The binder covers a largely helical surface of its target, a bacterial DUF309 domain-containing protein. Nonpolar side chains lie among polar and charged ones here, including several arginines and lysines.

Target sequence: MQPLKPHQTVLWQQGLYCFNQGAYFEAHEIFEELWRSLPPPQKTSLQGLIQVAVACVHLHRQNERGARSLFKKAAQNLSTGPLPSGNQAALLKQIEAWLNWLEQSPDKRSEAPNWPSLAP

Starting binder, a 92-residue minibinder: MVEEILEKAKRKIREKAEREYQKHIEKYPSKEEAHENAKEYDKKLKKIVEDVKKEVLEELKRRGINADKEAEDAMFIYHMDFLFEFYNKIDQ

The binder's third helix supplies most of the contacts. All structures and outcomes here are computed predictions, not measurements. Mutations always refer to the binder, and each step is made on, and compared with, the running best.

## Step 1: H24F/N37H

Problem: Is predicted binding impaired by H24F/N37H?

Solution: Yes, it is impaired. Neither position, in helices 1 and 2 respectively, touches the target steadily before or after, so contacts do not explain the loss. The starting design stays.

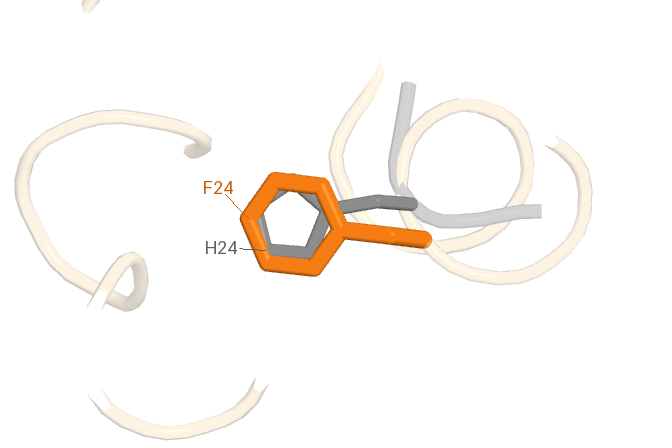
H24F, with the old side chain gray and the new orange; target residues, blue in other close-ups, are too distant to be drawn. Throughout, dashed lines are the polar contacts of just the one model drawn; some don't hold up in repeat predictions, and the text doesn't count them.

## Step 2: I77Y/M80L

Problem: Characterise the predicted binding outcome of I77Y/M80L.

Solution: Greatly impaired binding. In helix 3, I77 lies against target H58 and L70, and M80 against target V54. The variant has no reliable placement and is dropped. A bulky tyrosine may not fit, but the pair cannot establish that.

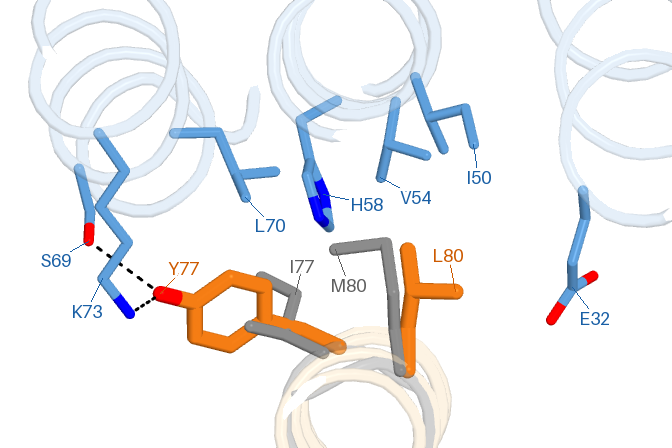
I77Y/M80L with target V54, H58 and L70.

## Step 3: K69R/F84Y

Problem: Does K69R/F84Y weaken or strengthen modelled binding?

Solution: It weakens it sharply and is discarded. Arginine at 69 loses lysine's hydrogen bond to the target R61 backbone. F84 nestles among target W35, Q47, I50 and Q51; tyrosine gains a hydrogen bond to target E32 but leaves I50 and Q51. Either change could be responsible.

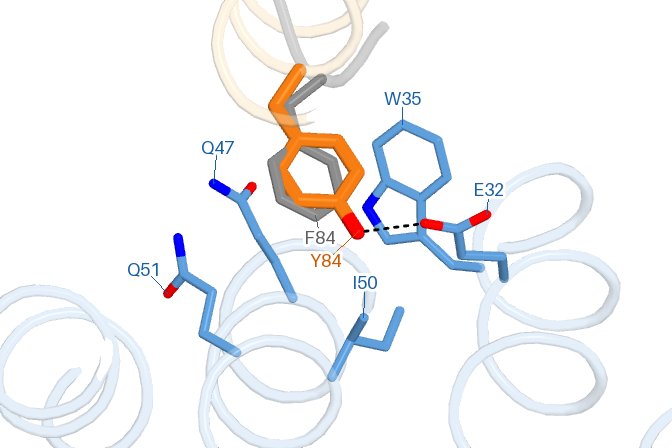
F84Y with target E32, W35, Q47, I50 and Q51.

## Step 4: M80W/F84Y

Problem: If M80W/F84Y were made, would predicted binding suffer?

Solution: Yes, severely. The original residues pack around target V54 and W35, whereas the variant finds no convincing fit and is set aside. Enlarging two side chains one turn apart may crowd the interface.

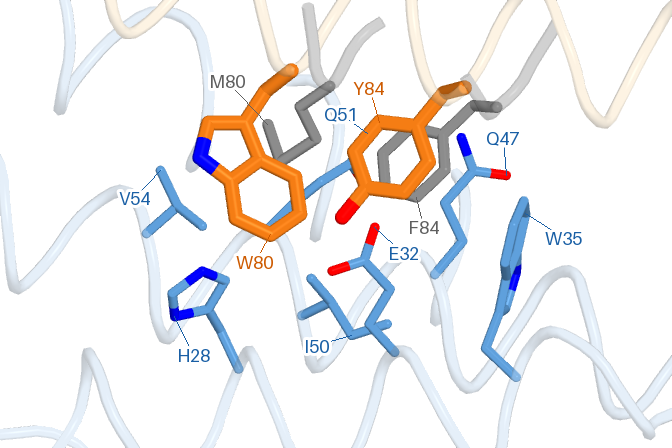
M80W/F84Y with target W35, I50, Q51 and V54.

## Step 5: E3D/D42E

Problem: What would you expect if E3D/D42E were applied to the binder?

Solution: Expect stronger binding, probably. Position 3 in helix 1 keeps its salt bridge to target R65, and position 42 in helix 2 keeps its own to target R36. Binder K39 also comes near the like-charged R36. The altered acid lengths may suit the arginines better, though neither is tested alone. This becomes the running best.

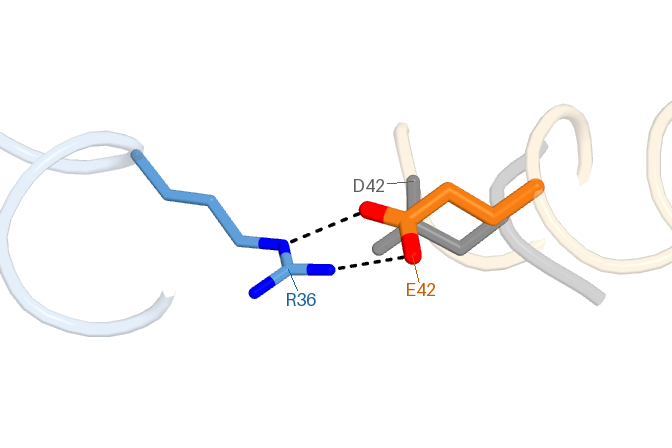
D42E beside target R36.

## Step 6: K89R

Problem: Does the K89R variant lose predicted affinity?

Solution: No, it is about the same. This helix 3 position stays positive and has no lasting target contact either way. K89 is kept.

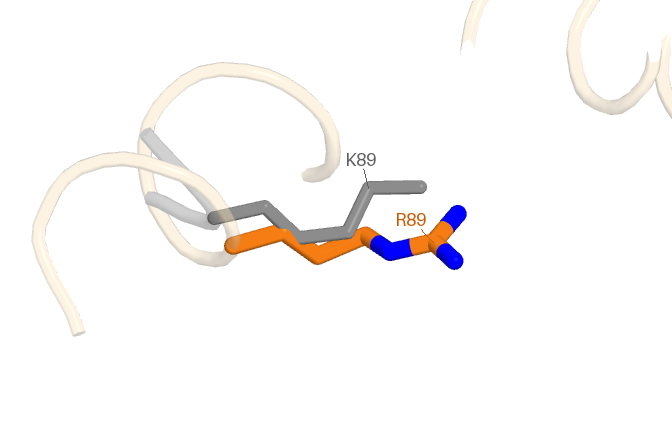
K89R, with no target residue near enough to be drawn.

## Step 7: F84L

Problem: Is modelled binding impaired by F84L?

Solution: Yes, heavily, and the complex becomes uncertain. Leucine is hydrophobic too, but probably lacks the reach and flat face that phenylalanine offers target W35, Q47, I50 and Q51. F84 stays.

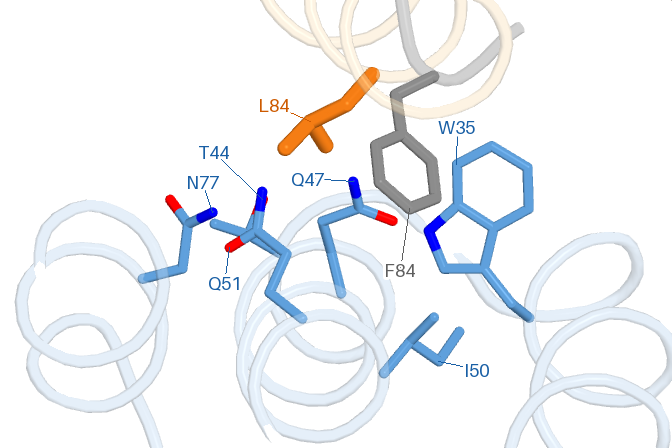
F84L with target W35, Q47, I50 and Q51.

## Step 8: K39E/F76Y

Problem: Characterise the computed binding outcome of K39E/F76Y.

Solution: Much poorer binding. Glutamate at 39 removes the like charge near target R36 but forms no stable contact. Tyrosine at 76 keeps target V54 and hydrogen-bonds to target H28, yet stops packing against H28 and target F25. Binder H35 also loses its hydrogen bond to the R36 backbone. The new bond apparently cannot repay these losses, and both mutations are dropped.

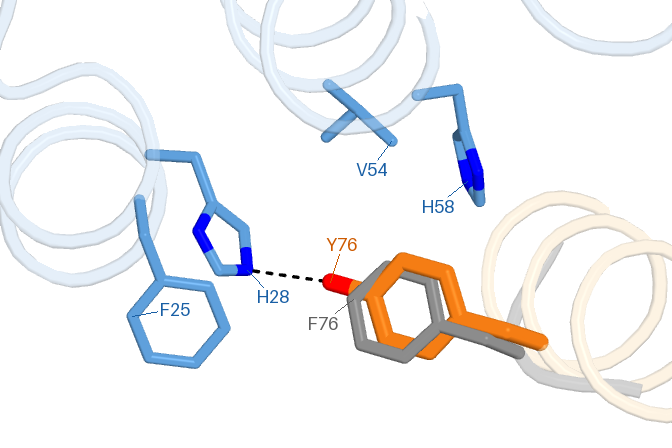
F76Y with target F25, H28 and V54.

## Step 9: M80L/F84Y

Problem: Does M80L/F84Y weaken or strengthen predicted binding?

Solution: It weakens it. Leucine retains methionine's contact with target V54, while tyrosine again loses target I50. That hints that the hydroxyl keeps the ring from seating fully. The pair is not kept.

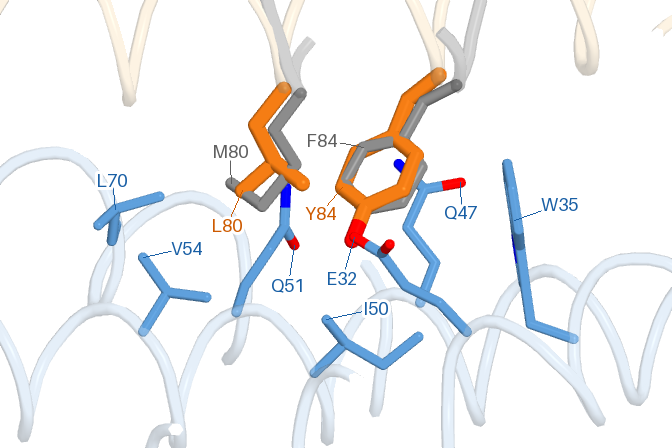
M80L/F84Y with target W35, I50, Q51 and V54.

## Step 10: D73L

Problem: With D73L, would computed binding suffer?

Solution: Yes, greatly. Leucine still touches target H58 and R61 but cannot form aspartate's salt bridge to R61. Binder K69, a turn away, also loses its bond to the R61 backbone. The acid seems to anchor both interactions, and it stays.

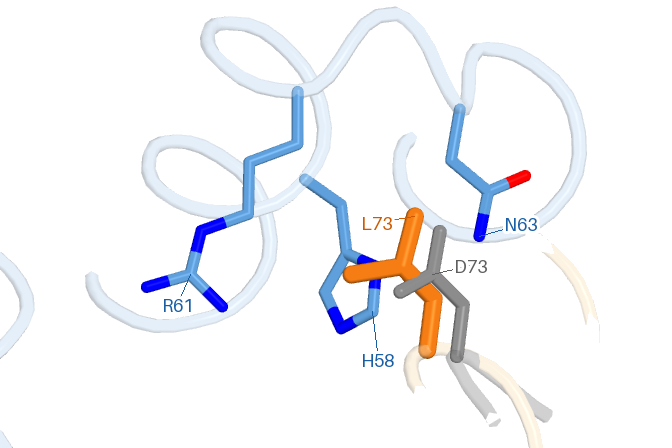
D73L with target H58, R61 and N63.

## Step 11: F76N/F84L

Problem: What would you expect from F76N/F84L?

Solution: Expect far weaker binding, most likely. The rings that cover target F25, H28 and V54 and the patch around target W35 are both gone, and no dependable arrangement emerges. F84L does this alone, so asparagine's share is unknown. Neither is kept.

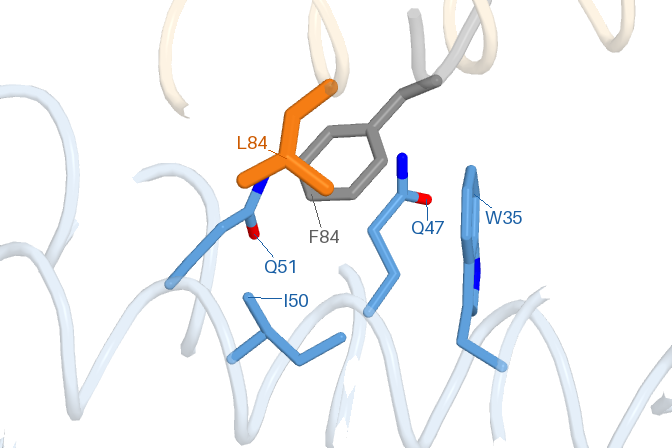
F84L with target W35, Q47, I50 and Q51.

## Step 12: K69E

Problem: Does the K69E variant lose modelled affinity?

Solution: Yes, a great deal. Glutamate still lies against target R61 and even gains a salt bridge to it, but cannot donate lysine's hydrogen bond to the R61 backbone. That bond appears to matter more than matching charges, so K69 remains.

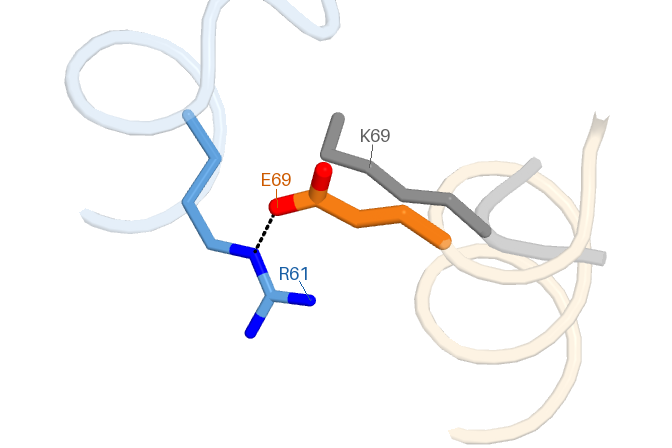
K69E beside target R61.

## Step 13: M80L

Problem: Is predicted binding impaired by M80L alone?

Solution: Not at all; it is enhanced, giving a new running best. Both side chains touch target V54, so the gain may come from the less flexible leucine fitting more snugly. This points to F84Y as the liability in step 9 and casts suspicion on I77Y in step 2.

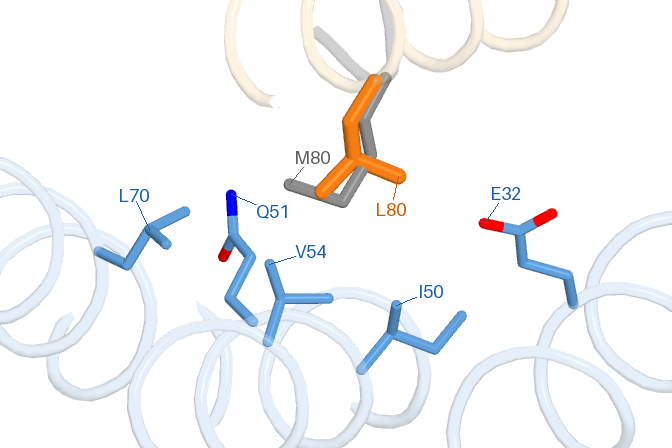
M80L with target I50, V54 and L70.

## Step 14: A38G/L83F

Problem: Characterise the modelled binding outcome of A38G/L83F.

Solution: Improved binding. Position 38 in helix 2 has no persistent target contact either way. In helix 3, L83 reaches only target W35, whereas phenylalanine also covers target E32 and R36. Binder K39 now rests on R36, while binder D91 stops packing against target K43. The broader ring plausibly helps, though it is not tested separately. Both mutations join the running best.

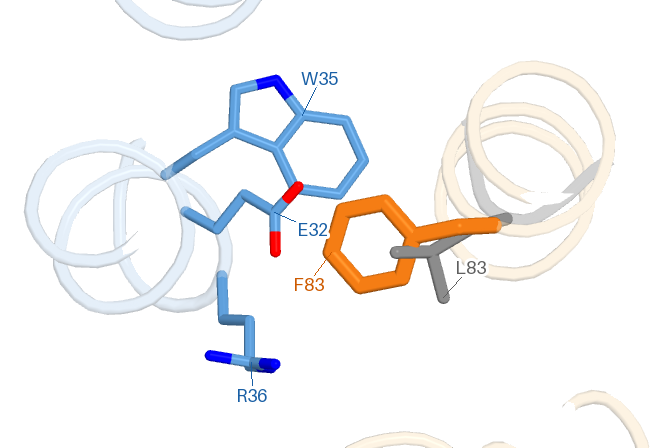
L83F with target E32, W35 and R36.

## Step 15: K39R/F84M

Problem: Does K39R/F84M weaken or strengthen computed binding?

Solution: Neither; it is roughly steady. Like lysine, arginine at 39 forms a salt bridge with target E33 and lies along target R36. Methionine at 84 loses target Q51 but keeps W35, Q47 and I50, perhaps because it is long and adaptable. The running best is unchanged.

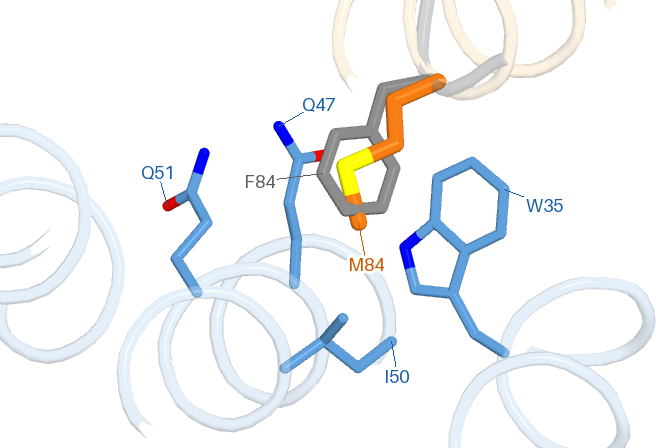
F84M with target W35, Q47, I50 and Q51.

## Step 16: K69L

Problem: If K69L were made, would predicted binding suffer?

Solution: Yes, it would. Leucine only grazes target R61, and a new hydrogen bond from binder D73 to target N63 does not appear to compensate. Every replacement tried at 69 forfeits the backbone hydrogen bond, and lysine stays.

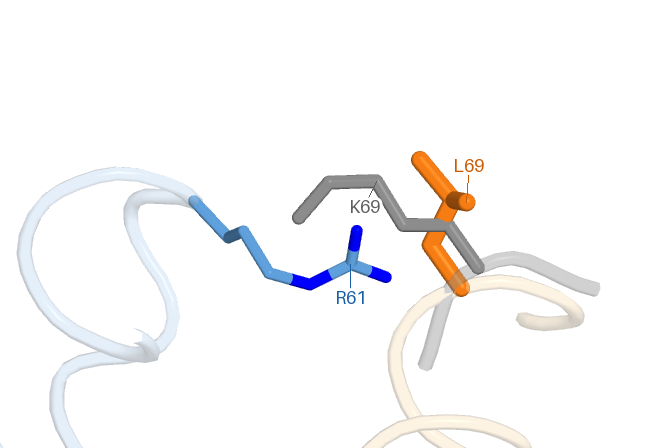
K69L beside target R61.

## Step 17: D3Y/E70S

Problem: What would you expect if D3Y/E70S were applied?

Solution: Expect roughly unchanged binding. Tyrosine trades the salt bridge with target R65 for packing against it, perhaps an even exchange. Serine gives up only the marginal contact of binder E70 with R65. Neither is adopted.

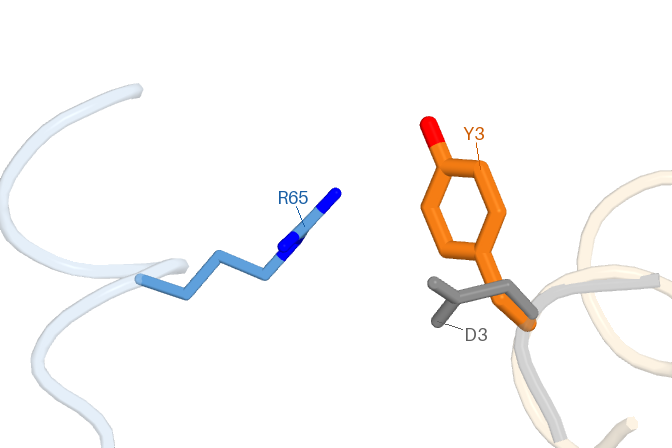
D3Y beside target R65.

## What this target wants

The best design comes from step 14 and carries E3D/A38G/D42E/M80L/L83F. It is predicted to bind far better than the start, with a confidently modelled interface.

Final binder: MVDEILEKAKRKIREKAEREYQKHIEKYPSKEEAHENGKEYEKKLKKIVEDVKKEVLEELKRRGINADKEAEDAMFIYHLDFFFEFYNKIDQ

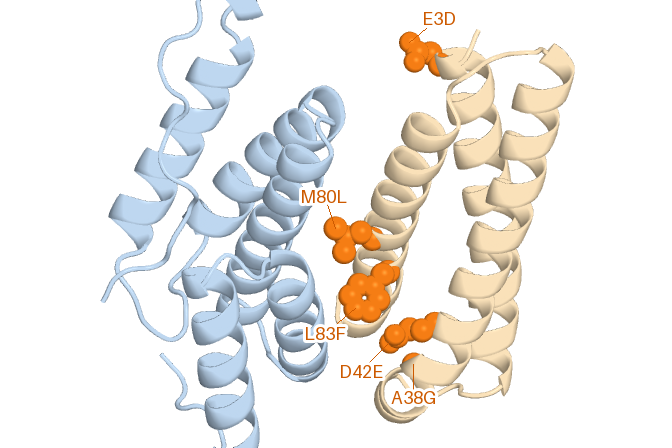
The final complex, with the target pale blue, the binder pale orange and side chains that differ from the start as orange spheres.

The predictions favor a nonpolar face on binder helix 3: F76 against target F25 and V54, I77 against target H58 and L70, leucine at 80 on target V54, and F83, F84 and Y87 around target W35. Position 84 seems to need a nonpolar side chain that reaches target I50. Phenylalanine serves, and methionine is tolerated alongside K39R.

Around that face, they favor binder D73 pairing with target R61 and binder K69 bonding to its backbone. Binder acids at 42, 81 and 91 meet target R36, K73 and K43, although the last two go untested. Position 3 appears more permissive.

The predictions argue against replacing K69, removing the charge at 73, or putting leucine or tyrosine at 84. Tyrosine at 76 or 77 and tryptophan at 80 are also suspect, though seen only in pairs. On this surface, a new salt bridge or hydrogen bond tends not to pay when it costs existing packing or a backbone bond.